Antibody mutations against an Lrp/AsnC family transcriptional regulator

The target is an Lrp/AsnC family transcriptional regulator from the Stenosarchaea group: MTVAYVLCVVSSGTEKETLDKLSQYDGVTDSFIVYGEYDIVLKIEVDSTDELRKFMTDVVRNIPAIERTTTLITI

The starting antibody Fv, numbered sequentially along each chain, is: VH: EVQLLESGGGLVQPGGSLRLSCAASGIEDYSKYTMYWVRQAPGKGLEWIGSIYSNDTGLTYYADSAKGRFTISRDNSKNTLYLQMNSLRAEDTAVYYCARNNENSGWTLELWGQGTLVTVSS VL: DIQMTQSPSSLSASVGDRVTITCQASESILFNQLAWYQQKPGKAPKLLIYRASNLQSGVPSRFSGSGSGTDFTLTISSLQPEDFATYYCQQGYYSGDIVLTFGGGTKVEIK

A model of the two together, with the target as the first chain:
């Protein structure tokens, strides 16, 4: 099991809707709207880095409100 | 008893409208649950119609078969889920179930009502 | 869209038999977001298995789920008379629009 944190910058006013979409996935074990440079922090638990990549490609990148992300993979 | 009970089904002509209700009872904090509509045509399998998320945004999702014709809403003060169906067609004939998510998995349907029959016929 | 192919569409088995039902997804299922339901005639579906392998509270231990990625299995280790029902798999996958998809069902008949 791999734990990652994905930090998202989203379009103004889309924070709650974007969080709600992302939090529906069982692998998103925590999610927060935050104040600062980023708008959303996700904690993600995956079986592999391939699964994380599929989540980023199939889910995150298909949400137009997400302008950029930074991914931190724990070791 | 935690229970979901659908009502409002009946016979309607093609092009008509119908509003279904799903009353929840025995649920401690109804507002925290995602609610779902699933239908089953006679002799057929299950078809997800749409869902409404638990938060203040009112976020809803719809199957392609429902988009533009059906509207899901909820009234958390009455523990009630609604399905407004417009422009009904013969293929909308089905038993309509409401359901509530599993707290351990947001996309799995733990609690189901008994269903209400909608018949769309001339 | 993810297509769910369930096999077999029907089967007959004797009490005590081991029964295996399969569900195949057209794409890998993220986070094993696959569930199994039992539906008896005239009744609403009942959740058996969530997240591919987790047994729902109150469900007999003869039911088990396994699999990951695209291939998932529901097993009844020793079929009982009350297990006469139709079984559905269901996935919750988001790719573009949010879509929940049920398999076509497997009808289990007891000889």
């Amino acid at each position: 099991m791999t734990v990652a944190y994905v930090l998202c910058v989203v379009s103004s006013g889309t924070e709650k809707e974007t969080l709600d979409k992302l939090s529906q996935y069982d692998g998103v074990t925590d999610s927060f709207i935050v104040y600062g440079e980023y708008d959303i922090v996700l904690k993600i638990e995956v079986d592999s880095t391939d699964e994380l990549r599929k989540f980023m490609t199939d889910v995150v990148r298909n949400i137009p409100a997400i302008e950029r992300t930074t991914t931190l993979i724990t070791i | 008893e935690v229970q979901l009970l659908e009502s409002g089904g009946g016979l309607v002509q093609p092009g008509g409208s119908l509003r279904l209700s799903c009353a929840a009872s025995g649920i401690e904090d109804y507002s925290k649950y995602t609610m779902y509509w699933v239908r089953q045509a006679p002799g057929k399998g299950l078809e997800w119609i749409g869902s409404i998320y638990s938060n203040d945004t009112g976020l809803t999702y719809y199957a392609d078969s429902a988009k533009g014709r059906f509207t899901i809403s909820r009234d958390n003060s009455k523990n009630t889920l609604y399905l407004q169906m417009n422009s009904l067609r013969a293929e909308d004939t089905a038993v309509y179930y409401c359901a509530r998510n599993n707290e351990n998995s947001g996309w799995t349907l733990e609690l189901w009502g008994q269903g209400t029959l909608v018949t769309v016929s001339s | 869209d993810i297509q769910m192919t369930q096999s077999p569409s029907s089967l007959s088995a004797s009490v005590g038999d081991r029964v295996t039902i399969t569900c195949q997804a057209s794409e890998s299922i993220l986070f094993n977001q696959l569930a199994w339901y039992q539906q008896k005639p005239g009744k609403a579906p009942k959740l058996l298995i969530y997240r591919a392998s987790n047994l729902q509270s109150g469900v007999p231990s003869r039911f088990s789920g396994s699999g990951s990625g695209t291939d998932f299995t529901l097993t009844i280790s020793s079929l009982q008379p009350e297990d006469f029902a139709t079984y559905y798999c269901q996935q919750g996958y988001y790719s573009g629009d949010i879509v929940l998809t049920f398999g076509g069902g497997t009808k289990v008949e007891i000889k």

All structures and binding outcomes here are computed by a model, and none has been measured.

Light-chain Leu30, in CDR-L1, rests against the target's helical Lys54 and Phe55. Is it correct that the L30P mutant outperforms the parent sequence, meaning the best design so far? No, it is predicted to bind far worse, and it cannot be placed reliably on the target. Proline probably gives up leucine's hydrophobic reach while constraining the loop.

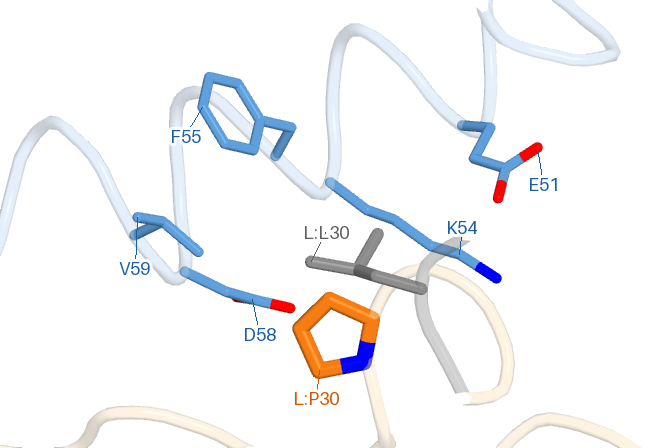
Light-chain L30P near target Lys54 and Phe55, with the old side chain gray, the new one orange and target residues blue. Here and below, any dashes link polar atoms that lie close in one sampled model; the text goes by what most predictions agree on, which may be fewer bonds.

Heavy-chain Tyr30, in CDR-H1, makes no consistent target contact. True or false: Y30F would boost affinity? False; predicted affinity stays about level, and the parent sequence is kept. Phe30 also stays clear of the target, so the hydroxyl seems dispensable.

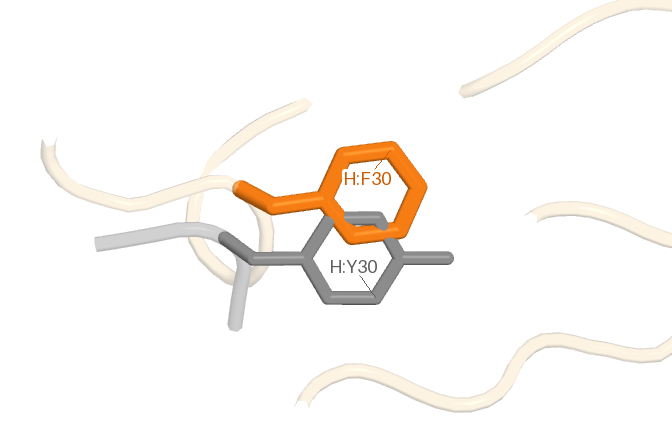
Heavy-chain Y30F, with no target residue close enough to draw.

Light-chain Phe31, in CDR-L1, nestles among target Tyr25, Gly27, Ile44, Val46, Glu51 and Phe55, and its backbone hydrogen-bonds to Glu51. Which binds more tightly, the F31I mutant or the parent sequence? The parent sequence, by a wide predicted margin. The mutant finds no dependable binding position, suggesting that a shorter, branched side chain cannot replace the flat ring.

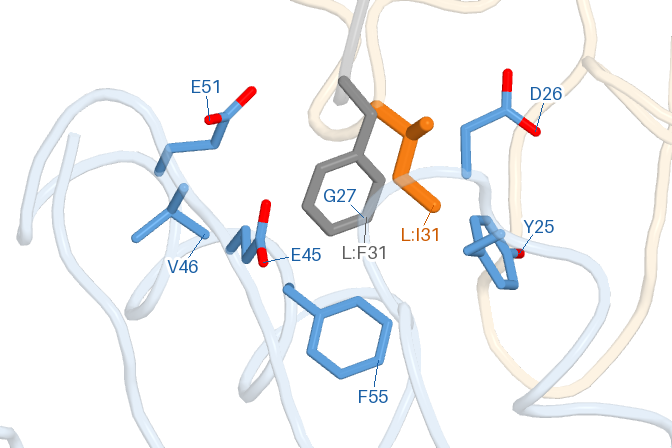
Light-chain F31I, overlaid on the earlier pose, near target Tyr25, Val46 and Phe55.

Heavy-chain Tyr53, in CDR-H2, lies against the target's helical Asp20 and Gln24. Is a colleague right to think that Y53H weakens binding? No, predicted binding is comparable, and the mutation is not adopted. His53 keeps both contacts and adds a hydrogen bond to Gln24, which may merely offset its smaller surface.

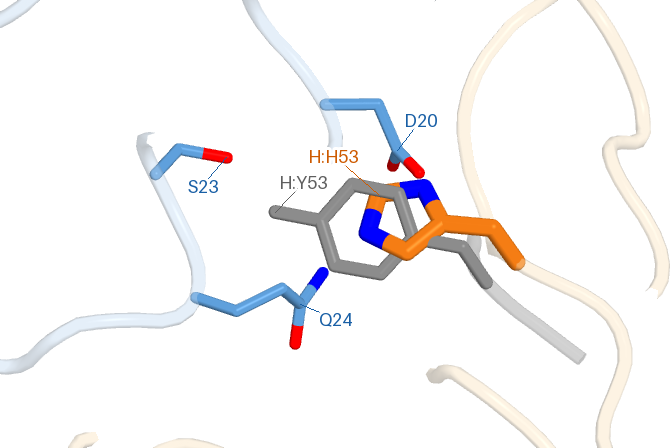
Heavy-chain Y53H beside target Asp20 and Gln24.

Heavy-chain Gly106, in CDR-H3, hydrogen-bonds through its backbone to Asp26 in a target loop. True or false: G106K would favor binding? True in the prediction, and this mutant becomes the parent sequence. Lys106 lies against target Gln24 in place of that bond. Light-chain Gly96 and Ile98 now reach target Lys21, though light-chain Gln33 loses touch with target Tyr25. The added surface, and a positive charge near acidic Asp26, plausibly help.

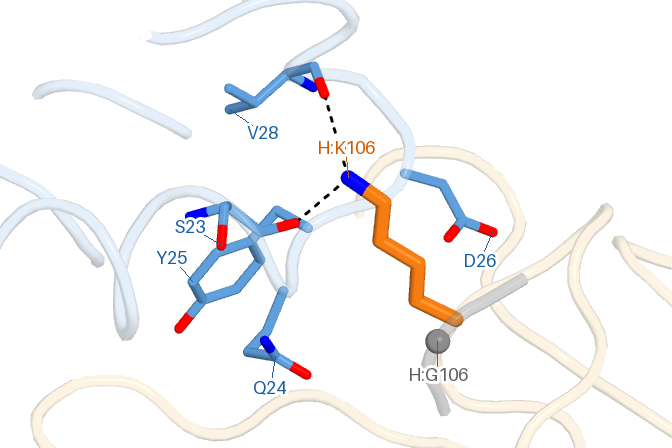
Heavy-chain G106K beside target Gln24 and Asp26.

Light-chain Phe31 still sits among target Tyr25, Gly27, Val46, Glu51 and Phe55. Is it correct that F31Y outperforms the parent sequence? No, it falls far behind in the prediction, with no trustworthy placement. The extra hydroxyl may be hard to accommodate in this largely nonpolar site.

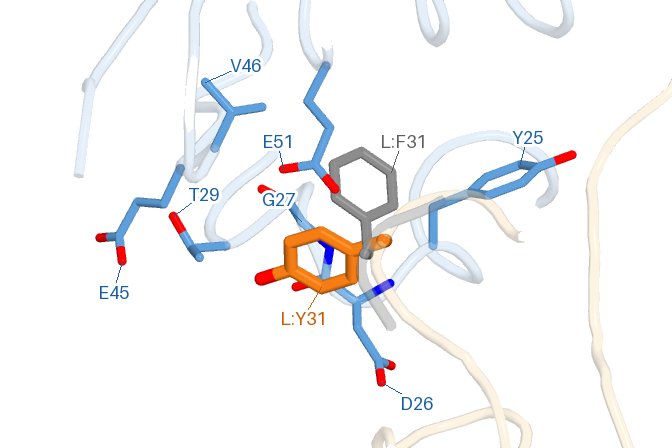
Light-chain F31Y, overlaid on the earlier pose, near target Tyr25, Gly27 and Val46.

Light-chain Gln33, in CDR-L1, touches target Asp26 and hydrogen-bonds to its backbone. True or false: Q33K would raise affinity? False; predicted affinity drops sharply. Lys33 forms a salt bridge with Asp26, but the backbone bond disappears, as does the contact between light-chain Ile98 and target Lys21. A charge pair apparently cannot replace the well-placed amide.

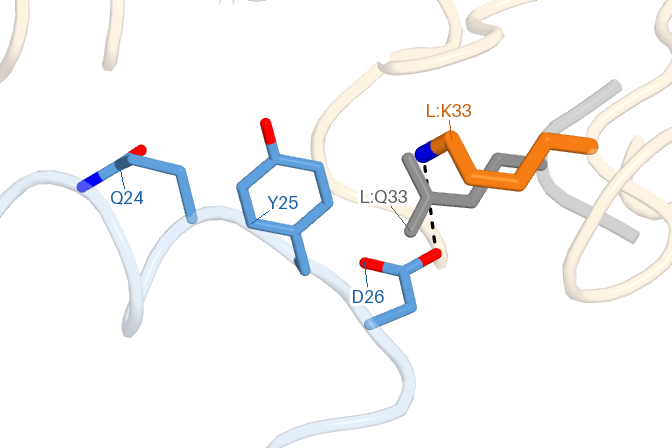
Light-chain Q33K beside target Tyr25 and Asp26.

With heavy-chain Lys106 in place, light-chain Phe31 retains its cluster around target Tyr25 and Phe55. Which binds more tightly here, F31I or the parent sequence? The parent sequence is predicted to be far stronger. The mutant again has no reliable position, so the gain in CDR-H3 does not seem to cover for the missing ring.

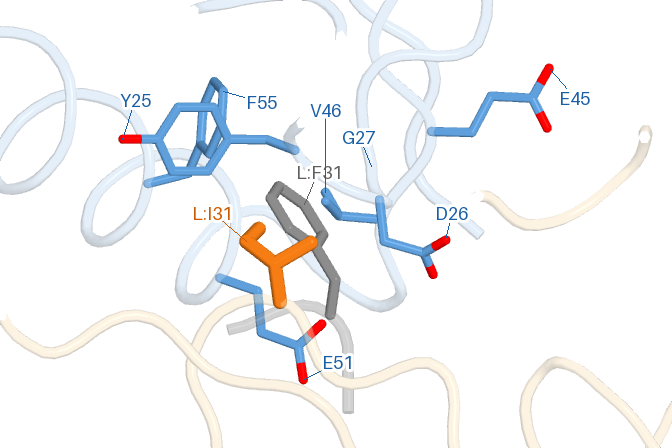
Light-chain F31I near target Tyr25, Val46 and Phe55.

Heavy-chain Ser105, in CDR-H3, hydrogen-bonds to target Asp26, while light-chain Leu30 meets target Lys54 and Phe55. Is a colleague right that heavy-chain S105N together with light-chain L30R weakens binding? Yes, predicted binding is far poorer, and the model cannot settle on a complex. Arginine might be repelled by Lys54, or asparagine might fit poorly against Asp26, but their effects cannot be separated.

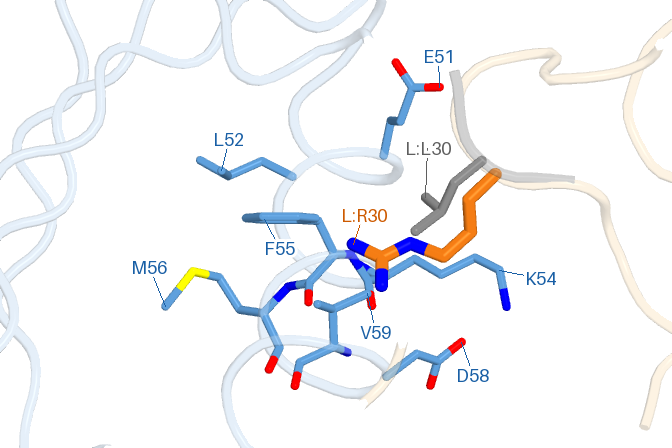
Light-chain L30R, overlaid on the earlier pose, near target Lys54 and Phe55.

Heavy-chain Tyr53 leans on target Asp20 and Gln24, and heavy-chain Trp107, in CDR-H3, now only grazes target Gln24 and Asp26. True or false: Y53H together with W107Q would favor binding? True, according to the model, and both mutations enter the parent sequence. His53 hydrogen-bonds to Asp20 and Gln24, while Gln107 bonds to both the side chain and backbone of Gln24. Smaller polar groups appear to suit this polar helix, though this mutant alone cannot divide the credit.

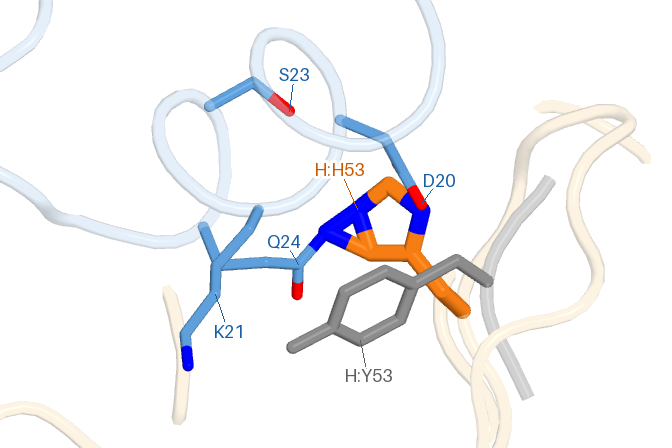
Heavy-chain Y53H beside target Asp20 and Gln24.

In this parent sequence, light-chain Phe31 touches target Tyr25, Asp26, Gly27, Val46, Glu51 and Phe55. Is it correct that F31I outperforms it? No, computed binding is far weaker. Ile31 merely brushes target Asp47 and Glu51. Light-chain Asp97 gains bonds to target Lys21 and Tyr25, but these apparently cannot make up for vacating the hydrophobic site.

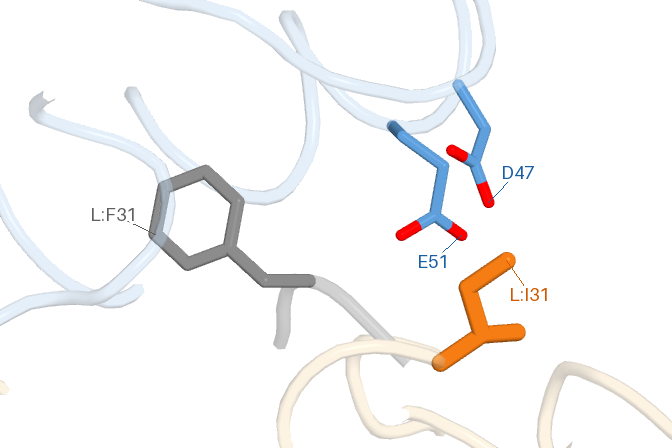
Light-chain F31I near target Asp47 and Glu51, with the earlier binder overlaid on the new pose.

Light-chain Ser95, in CDR-L3, only skims the target's helical Asp58 and Asn62. True or false: S95K would boost affinity? True; predicted affinity rises, and the mutation is carried forward. Lys95 lies against Asn62. Light-chain Asp97 gains a salt bridge with target Lys21, light-chain Ile98 also meets Lys21, and heavy-chain framework Tyr61 reaches target Asp20. The longer side chain may help seat the whole loop.

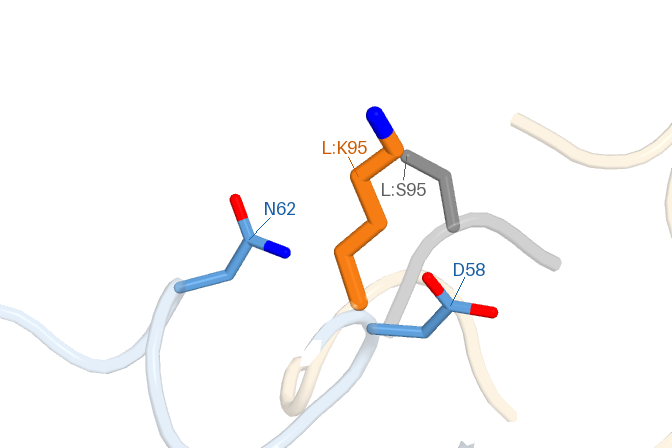
Light-chain S95K near target Asp58 and Asn62.

Next door, light-chain Gly96 hydrogen-bonds through its backbone to target Tyr25. Which binds more tightly, G96K or the parent sequence? The parent sequence does, in the prediction. Lys96 makes no lasting target contact, and light-chain Lys95 loses target Asn62, although light-chain Tyr94 picks up a backbone bond to Tyr25. The loop may need glycine's flexibility here.

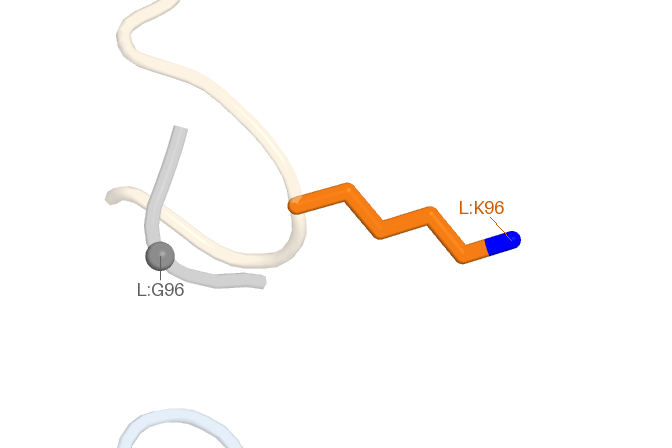
Light-chain G96K, with the earlier binder overlaid on the new pose and no target residue close enough to draw.

Heavy-chain Leu59, in CDR-H2, spans the target's helical Glu17 and Asp20. Is a colleague right to expect poorer binding from L59H? Yes, the model also expects weaker binding. His59 keeps only Glu17, and heavy-chain Thr57 and Tyr61 lose contacts with the same helix, though heavy-chain Asp56 gains a salt bridge with target Lys16. Leucine's shape probably fits this surface better.

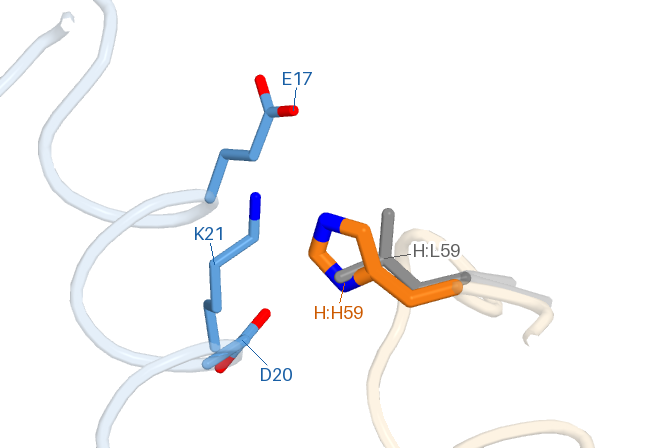
Heavy-chain L59H near target Glu17 and Asp20, with the earlier binder overlaid on the new pose.

Heavy-chain His53 touches target Asp20 and Gln24 and hydrogen-bonds to Asp20. True or false: the reversion H53Y would favor binding? False; it is predicted to disfavor binding. Tyr53 touches both residues without the hydrogen bond, and heavy-chain Leu59 and Tyr61 lose Asp20 too. Since the two rings performed alike earlier, histidine's advantage seems to depend on the mutations adopted since.

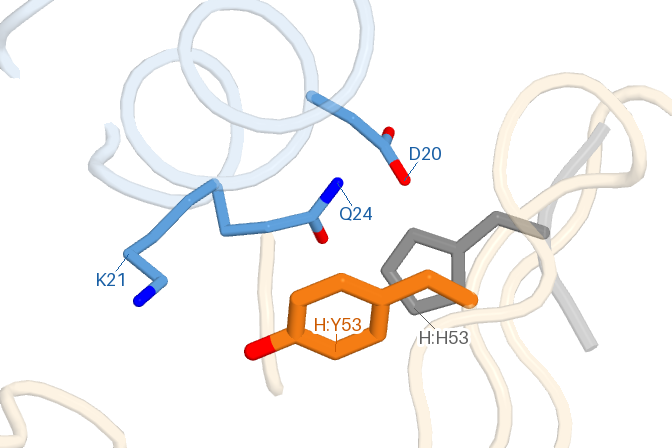
Heavy-chain H53Y beside target Asp20 and Gln24.

Light-chain Phe31 occupies its site by target Tyr25, Val46 and Phe55, and light-chain Asp97, in CDR-L3, forms a salt bridge with target Lys21. Is it correct that F31Y together with D97G outperforms the parent sequence? No, it is predicted to do far worse. Tyr31 keeps most of the ring's contacts, Gly97 trades the salt bridge for a backbone bond to Tyr25, and heavy-chain His53 and Tyr61 lose their bonds to target Asp20. Either mutation could contribute, though F31Y alone was costly earlier.

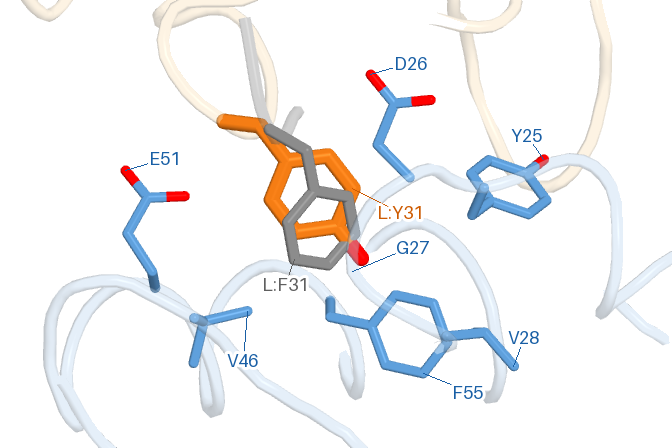
Light-chain F31Y among target Tyr25, Gly27, Val46 and Phe55.

Heavy-chain Ser105 still hydrogen-bonds to target Asp26. True or false: S105W would raise affinity? False; modelled affinity goes down. Trp105 loses the bond and hardly reaches Asp26, suggesting that bulk is no substitute for a small hydroxyl here.

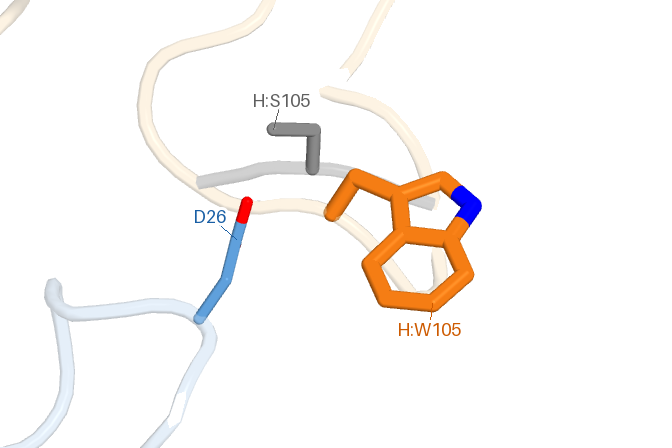
Heavy-chain S105W near target Asp26.

The best design carries heavy-chain Y53H, G106K and W107Q with light-chain S95K, and is predicted to bind far better than the starting antibody: VH: EVQLLESGGGLVQPGGSLRLSCAASGIEDYSKYTMYWVRQAPGKGLEWIGSIHSNDTGLTYYADSAKGRFTISRDNSKNTLYLQMNSLRAEDTAVYYCARNNENSKQTLELWGQGTLVTVSS VL: DIQMTQSPSSLSASVGDRVTITCQASESILFNQLAWYQQKPGKAPKLLIYRASNLQSGVPSRFSGSGSGTDFTLTISSLQPEDFATYYCQQGYYKGDIVLTFGGGTKVEIK

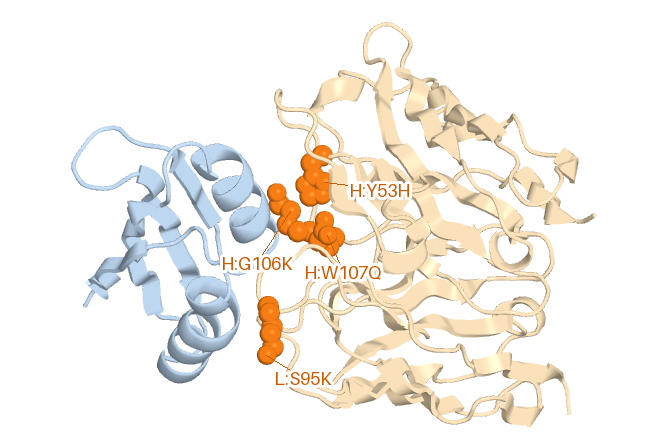
The final complex, with the target pale blue, the antibody pale orange and side chains that differ from the start as orange spheres.

The predictions favor phenylalanine at light-chain position 31, among target Tyr25, Val46 and Phe55, with light-chain Leu30 as its hydrophobic neighbor. Around target Asp26 they favor neutral hydrogen-bonding side chains at light-chain Gln33 and heavy-chain Ser105, while light-chain Arg51 supplies a salt bridge. Along the target helix bearing Asp20 and Gln24, they favor polar heavy-chain His53 and Gln107 together, the long side chain of heavy-chain Lys106, and nonpolar heavy-chain Leu59. In the light chain's CDR-L3, the favored arrangement has Lys95 reaching target Asn62, a flexible Gly96, and Asp97 paired with target Lys21.

The predictions argue most strongly against isoleucine or tyrosine at light-chain 31, proline at light-chain 30 and lysine at light-chain 33. They also disfavor lysine at light-chain 96, histidine at heavy-chain 59 and tryptophan at heavy-chain 105. A new salt bridge is not in itself a predicted gain when it displaces a contact that already fits.